Interviewer: The target is a DUF2218 domain-containing protein from Acinetobacter: MKSTADIFTTDAARIAKRLVNHWKHKFEIEQESSSFTIIMPEAWVLLSPQPEHLHVSIEASEEKLSHLEHVVLDHLIRMGQTPLTATWTQV

The starting nanobody, numbered sequentially along its chain, is: QVQLVESGGGLVRPGGSLRLSCAASGSITDDWVMGWYRQAPGKQRELVARIFSWAPPDYADSVKGRFTISRDNAKNAVYLQMNSLKPEDTAVYYCNAYDLEEVFEEYWGQGTQVTVSS

Modelled complex:
């Protein structure tokens, strides 16, 4: 199952890099250009920063996807120290 | 293992108030995210409120200004103060918690019924 969201922020690159730095001690990180892929057991998270939003894509089992949506958003809130909202679209 | 037990639900008239409590058994730290969700018959479970130690609480638009989430770390508890209740607030309310550092683990309570009816 895959889910995506665009999170409005002008600080997308900084927030994404802070999350990657936080998680690189737990998970494998792959970087391509300005995007990061965080590889987890049976899941992965793509962070694609853009000037006015952070695009997030999550792939996980149907059972875990909804929880990972909350986990990723809550980490981004912590990394940005600012309220963020996401509307997730399953694809 | 953490277990969550909700209480404080009941029947109340429109415009009334209720205070829900969720007691956690086990170690809850400042790294934990706690919250309330609700599910009305025939609808999907929806977020009501979430509380963080590092950010302002997050509320659903439908409850902003009427509901207040709070946390008492000494009692290992989270609360939902519900004011100005409306019939559309009728649902089973669930407590949820997880440790931000444990990506795949979350905990739910059994739920408490809130019924708002004239």
């Amino acid at each position: 199952m895959k889910s995506t969201a665009d999170i409005f922020t002008t600080d997308a690159a900084r927030i994404a890099k802070r999350l990657v730095n936080h998680w690189k001690h737990k998970f494998e990180i792959e970087q391509e250009s300005s995007s990061f892929t965080i590889i987890m057991p049976e899941a992965w998270v793509l962070l694609s920063p853009q000037p006015e939003h952070l695009h997030v894509s999550i792939e996980a089992s149907e059972e875990k996807l909804s929880h990972l949506e909350h986990v990723v958003l809550d980490h981004l809130i912590r990394m940005g120290q600012t309220p963020l909202t996401a509307t997730w679209t399953q694809v | 293992q953490v277990q969550l037990v909700e209480s404080g639900g009941g029947l109340v008239r429109p415009g009334g108030s209720l205070r829900l409590s969720c007691a956690a058994s086990g170690s809850i730290t400042d790294d934990w995210v706690m919250g309330w969700y609700r599910q009305a018959p025939g609808k999907q479970r929806e977020l009501v409120a979430r509380i963080f130690s590092w950010a302002p609480p997050d509320y659903a638009d439908s409850v902003k200004g009427r509901f207040t989430i709070s946390r008492d770390n000494a009692k290992n508890a989270v609360y939902l103060q519900m004011n100005s209740l409306k019939p559309e607030d009728t649902a089973v309310y669930y407590c949820n918690a997880y440790d931000l550092e444990e990506v795949f683990e979350e905990y739910w309570g059994q739920g408490t019924q809130v019924t708002v009816s004239s």

Designer: Every structure and binding effect here is a computed prediction, not a measurement.

Interviewer: What does R50L in the nanobody's CDR2 do?

Designer: It is expected to reduce affinity sharply. Arg50 forms a salt bridge with target Asp74, which leucine cannot do, and the mutant has no reliable pose. That charge pair probably anchors the complex.

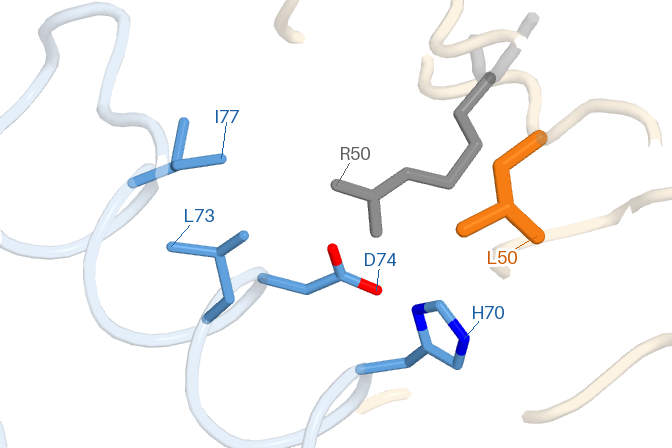
R50L is shown near target His70, Asp74 and Ile77, with the old side chain gray, the new one orange and target residues blue. Each close-up shows one of several predicted models, with close polar atoms joined by dashes; a bond that most other predictions lack is treated as absent in the text.

Interviewer: And D31W/F104N, in CDR1 and CDR3?

Designer: This mutant is a poorer predicted binder. Position 31 trades a salt bridge with target Arg78 for packing against His22, Arg78 and Met79. Phe104 lies against the target's Met40, Pro41, Lys64 and Leu68, whereas asparagine only grazes Lys64. Either loss could be responsible.

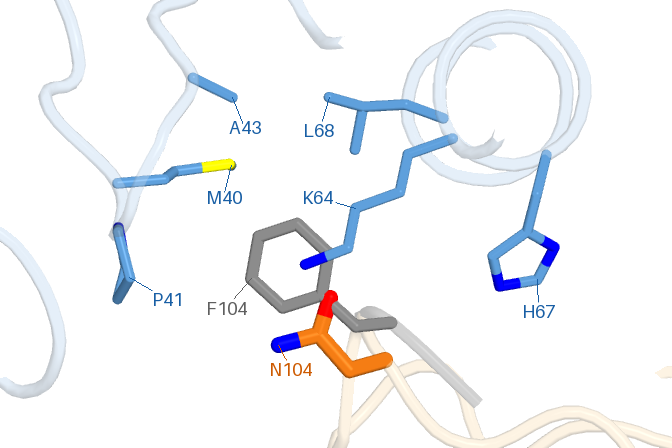
F104N is shown with target Met40, Pro41, Lys64 and Leu68.

Interviewer: What about F104E/E106V, both in CDR3?

Designer: Predicted affinity falls steeply, and the model cannot place the nanobody with confidence. Glutamate puts a charge where Phe104 covers a largely nonpolar patch, and valine cannot keep Glu106's hydrogen bond to target His67.

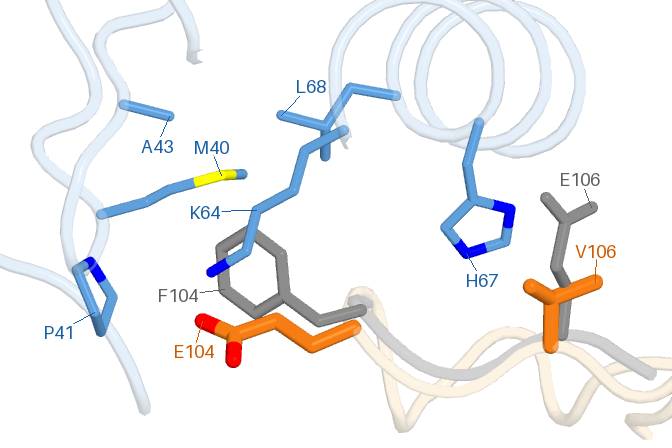
F104E/E106V is shown with target Met40, Pro41, Lys64 and His67.

Interviewer: How does L100K fare?

Designer: It is a much poorer predicted binder, with no dependable pose. Leu100, in CDR3, rests against target Asp74, His75 and Arg78, and its backbone hydrogen-bonds to His75. The site may favor a nonpolar group over a positive charge so near Arg78.

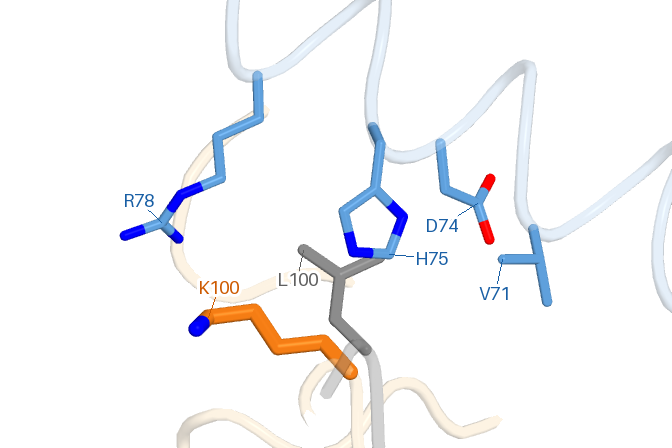
L100K is shown with target Asp74, His75 and Arg78.

Interviewer: Next is Y98D/F104N.

Designer: The pair is expected to reduce affinity greatly. Tyr98, also in CDR3, packs against target His67 and Val71 and hydrogen-bonds to Asp74. Aspartate there might repel Asp74, but the Phe104 ring is gone too, and no trustworthy pose remains to distinguish the effects.

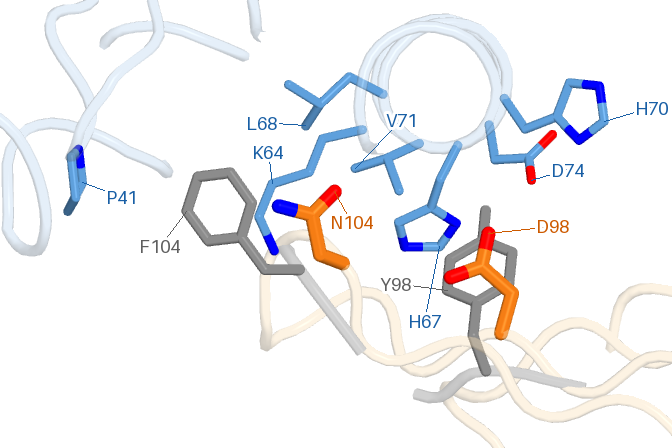
Y98D/F104N is laid onto the parent's pose near target Pro41, His67, Val71 and Asp74.

Interviewer: And R50T/Y98N?

Designer: This is a far poorer predicted binder, without a settled pose. Arg50 and Tyr98 both reach target Asp74, and their short, neutral replacements probably cannot.

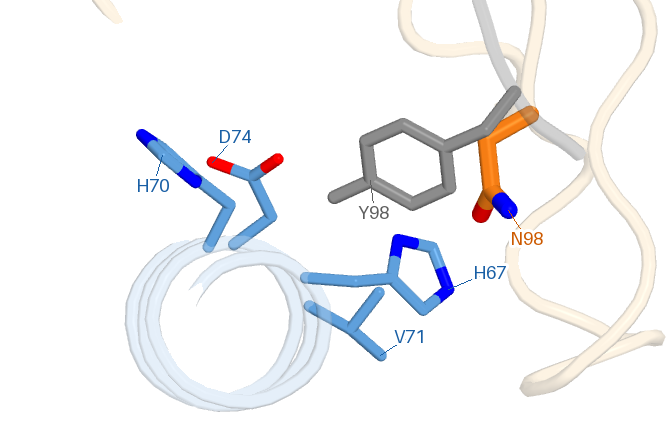
Y98N is shown with target His67, Val71 and Asp74.

Interviewer: What happens with Y98F/E105P?

Designer: Expected affinity drops heavily, and the placement becomes uncertain. Phenylalanine lacks the hydroxyl that Tyr98 offers target Asp74. Glu105 only brushes target His67, but proline could constrain the CDR3 backbone.

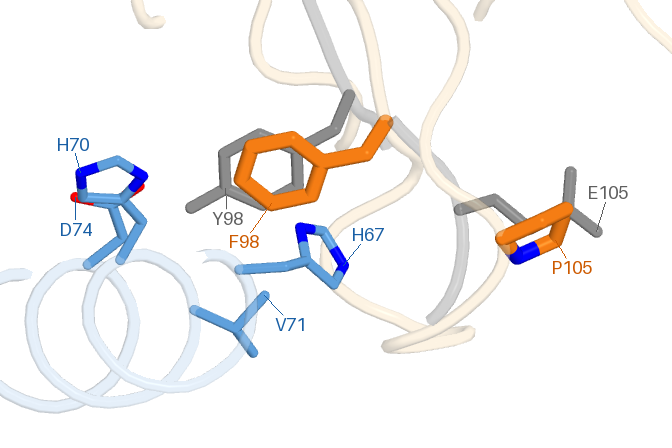
Y98F/E105P is shown with target His67, Val71 and Asp74.

Interviewer: How about W54L/E105Y?

Designer: It is a much poorer predicted binder, with no convincing pose. Trp54, in CDR2, lies against target Ile77 and Arg78, and leucine offers less surface. Tyrosine also adds bulk at the interface's edge, so the cause is unresolved.

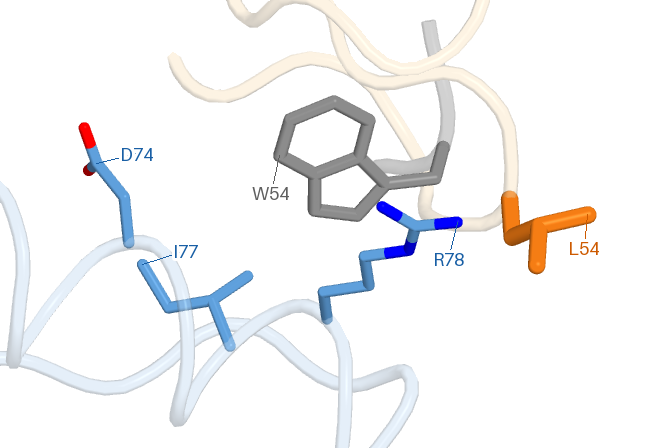
W54L is shown with target Asp74, Ile77 and Arg78.

Interviewer: What does Y98F do alone?

Designer: It is expected to reduce affinity, though less than when paired with E105P. Removing just the hydroxyl leaves no reliable pose, suggesting that the hydrogen bond to target Asp74 matters.

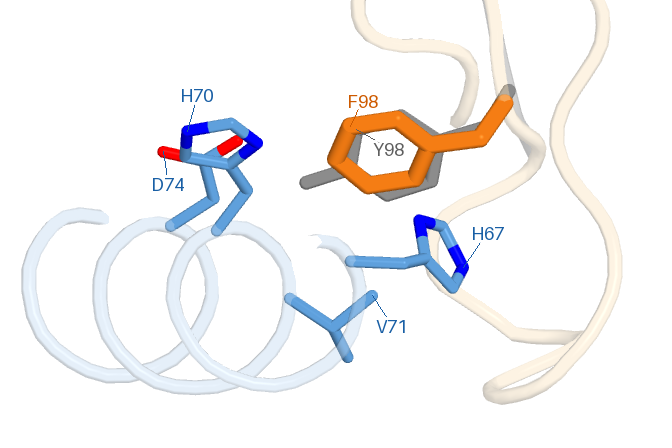
Y98F is shown with target His67, His70, Val71 and Asp74.

Interviewer: And V33I/E101N?

Designer: Predicted affinity declines, and the pose is uncertain. Val33, in CDR1, touches target Asp74, where isoleucine might crowd its neighbors. Glu101, in CDR3, holds target Lys26 through a backbone hydrogen bond and a salt bridge, and asparagine lacks the charge for the latter.

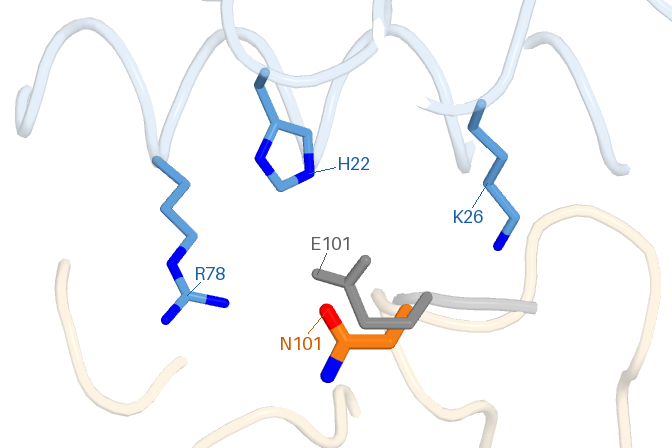
E101N is shown with target His22, Lys26 and Arg78.

Interviewer: What about R50L/F104D?

Designer: The mutant is a far poorer predicted binder that cannot be placed reliably. It loses the salt bridge to target Asp74 and the ring against Met40 and Pro41. R50L alone already has a large effect, so this says little about Asp104.

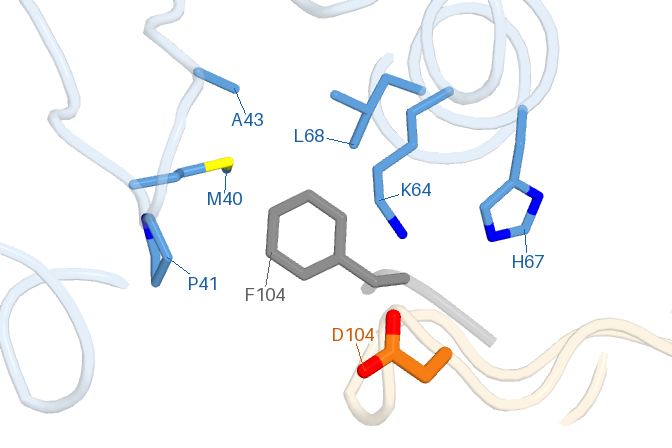
F104D is laid onto the parent's pose near target Met40, Pro41, Lys64 and Leu68.

Interviewer: And F104G by itself?

Designer: It is expected to reduce affinity, and no firm pose emerges. Glycine leaves nothing to cover the target's Met40 and Pro41 and may loosen the loop.

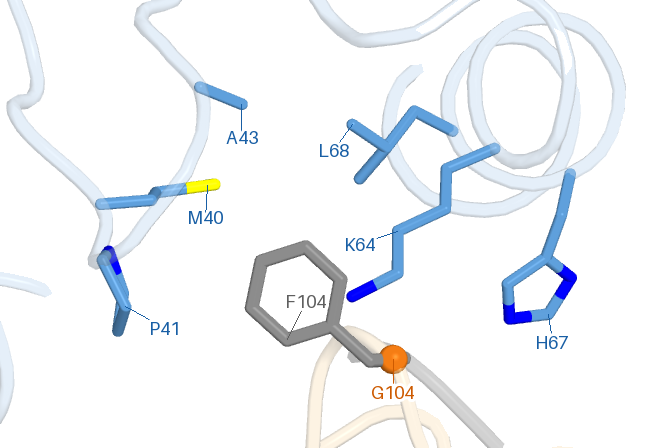
F104G is shown with target Met40, Pro41, Lys64 and Leu68.

Interviewer: What does F52R do in CDR2?

Designer: It is expected to enhance affinity greatly, and the mutant becomes the parent sequence. Phe52 simply packs against target Asp74, while arginine keeps that contact and adds a salt bridge. Nanobody Trp54 also gains packing on Asp74 and a hydrogen bond to its backbone. The gain could come from the charge or from replacing a rigid ring beside Trp54.

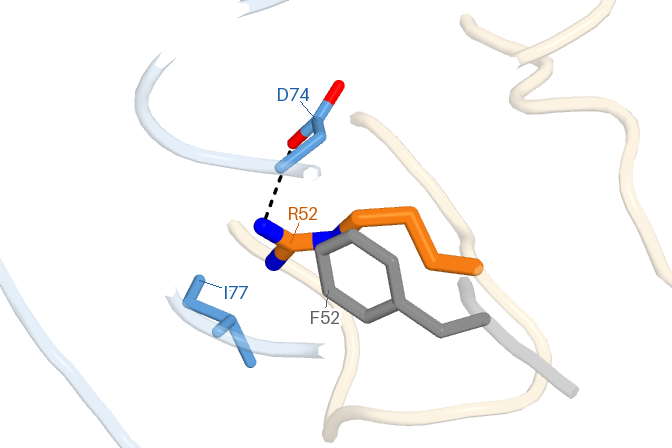
F52R is shown with target Asp74 and Ile77.

Interviewer: How does Y98W compare with that parent?

Designer: It is a much poorer predicted binder. Tryptophan packs against target His67, His70, Val71 and Asp74, and nanobody Arg50 gains a hydrogen bond to His70, but Tyr98's hydrogen bond to Asp74 disappears. As with phenylalanine, a ring seems insufficient without the hydroxyl.

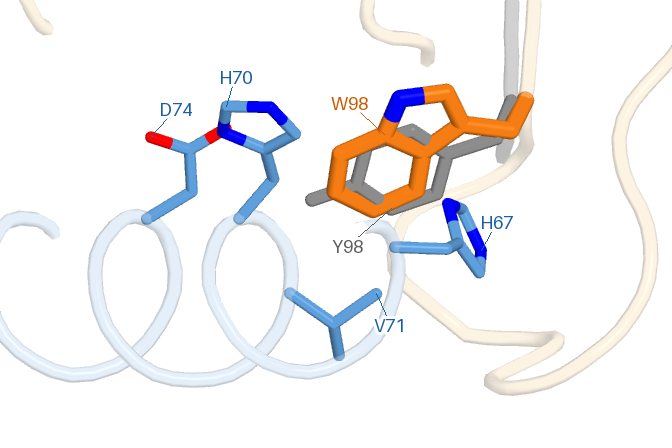
Y98W is shown with target His67, His70, Val71 and Asp74.

Interviewer: And L100W/F104I?

Designer: Together they are expected to enhance affinity, and both are carried forward. Trp100 keeps leucine's contacts with target His75 and Arg78, gives up Asp74, and reaches His22 and Met79. Ile104 keeps target Met40 and Pro41, exchanging Lys64 and Leu68 for Phe27, while nanobody Val103 loses target Trp23. Better nonpolar coverage is a plausible reason, though neither substitution can be credited alone.

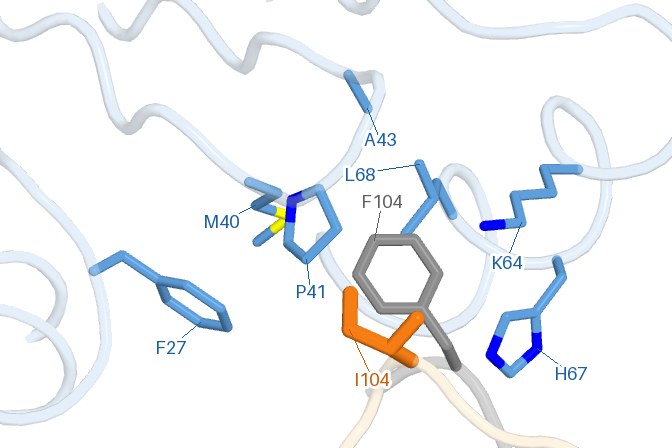
F104I is shown with target Phe27, Met40, Pro41, Lys64 and Leu68.

Interviewer: What about R52L/E102D?

Designer: This is a better predicted binder and the new parent sequence. Leu52 still packs against target Asp74, without the salt bridge. Glu102, in CDR3, only skims target Lys26 and Phe27, and aspartate makes no lasting contact. Nanobody Val103 regains target Trp23, while Trp100 loses its backbone hydrogen bond to target His75. These contacts don't clearly explain the gain, but position 52 apparently needs no charge.

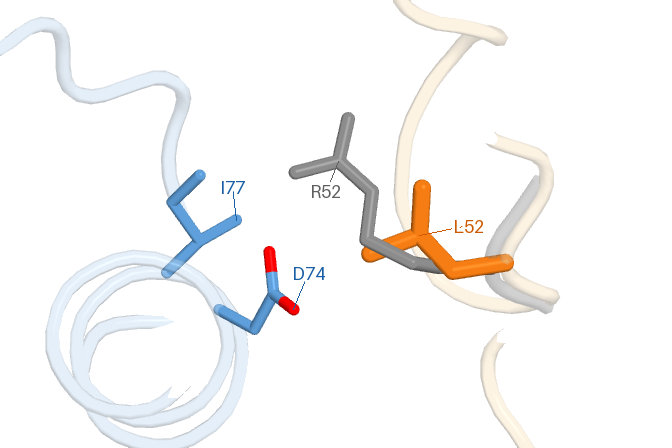
R52L is shown with target Asp74 and Ile77.

Interviewer: What does W54E do?

Designer: It is expected to reduce affinity substantially. Trp54 covers target Asp74, Ile77 and Arg78 and hydrogen-bonds to the Asp74 backbone, whereas glutamate only packs against Arg78. Nanobody Trp100 also shifts from target Met79 to Asp74. The indole's breadth and hydrogen-bond donor both seem valuable.

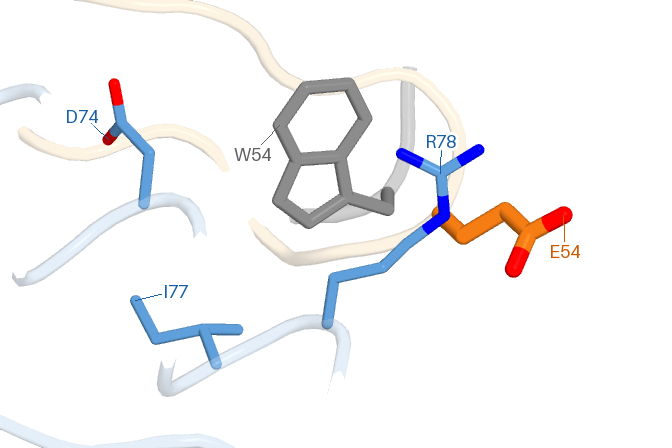
W54E is shown with target Asp74, Ile77 and Arg78.

Interviewer: And I104V/E106G?

Designer: The result is a far poorer predicted binder. Valine keeps target Phe27 and Pro41 but loses Met40, and glycine gives up Glu106's hydrogen bond and most of its contact with target His67. Either loss may matter, and the return of Trp100's backbone hydrogen bond to target His75 does not compensate.

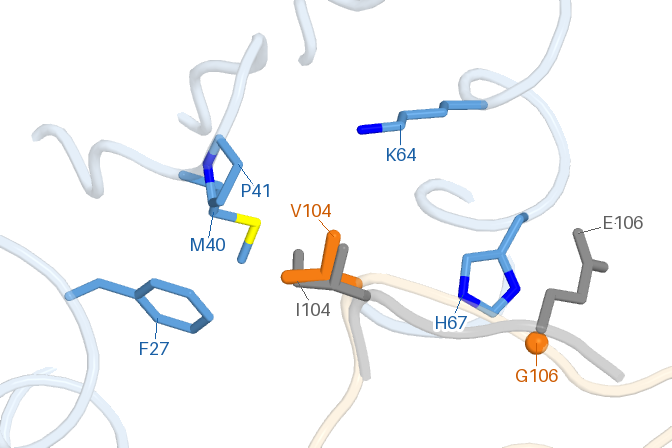
I104V/E106G is shown with target Phe27, Met40, Pro41 and His67.

Interviewer: Which design is best overall?

Designer: The one carrying F52L/L100W/E102D/F104I, a far better predicted binder than the start, with a confidently modelled interface. Its sequence is: QVQLVESGGGLVRPGGSLRLSCAASGSITDDWVMGWYRQAPGKQRELVARILSWAPPDYADSVKGRFTISRDNAKNAVYLQMNSLKPEDTAVYYCNAYDWEDVIEEYWGQGTQVTVSS

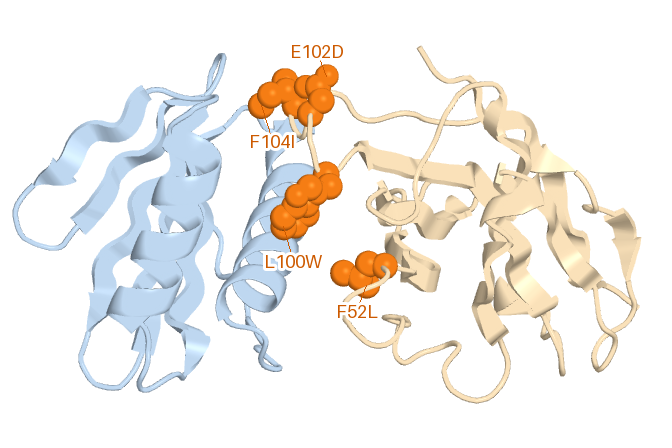
The final complex shows the target in pale blue, the nanobody in pale orange and side chains that differ from the start as orange spheres.

Interviewer: What does this target want from a binder?

Designer: The predictions favor surrounding the target's helical Asp74 with Arg50 for a salt bridge, Tyr98 for a hydroxyl hydrogen bond, and Trp54 for packing and a bond to its backbone. At binder position 52, leucine or arginine appears preferable to phenylalanine.

They also favor nonpolar side chains along CDR3: Trp100 against target His22, His75, Arg78 and Met79, Val103 against Trp23, Phe27 and Val71, and Ile104 against Phe27, Met40 and Pro41. The binder's acidic Asp31, Glu101 and Glu106 meet target Arg78, Lys26 and His67, respectively, and seem worth keeping, although none is changed alone.

The predictions argue against losing Arg50, replacing Tyr98 even with another aromatic, putting glutamate at 54 or lysine at 100, and making 104 tiny or polar.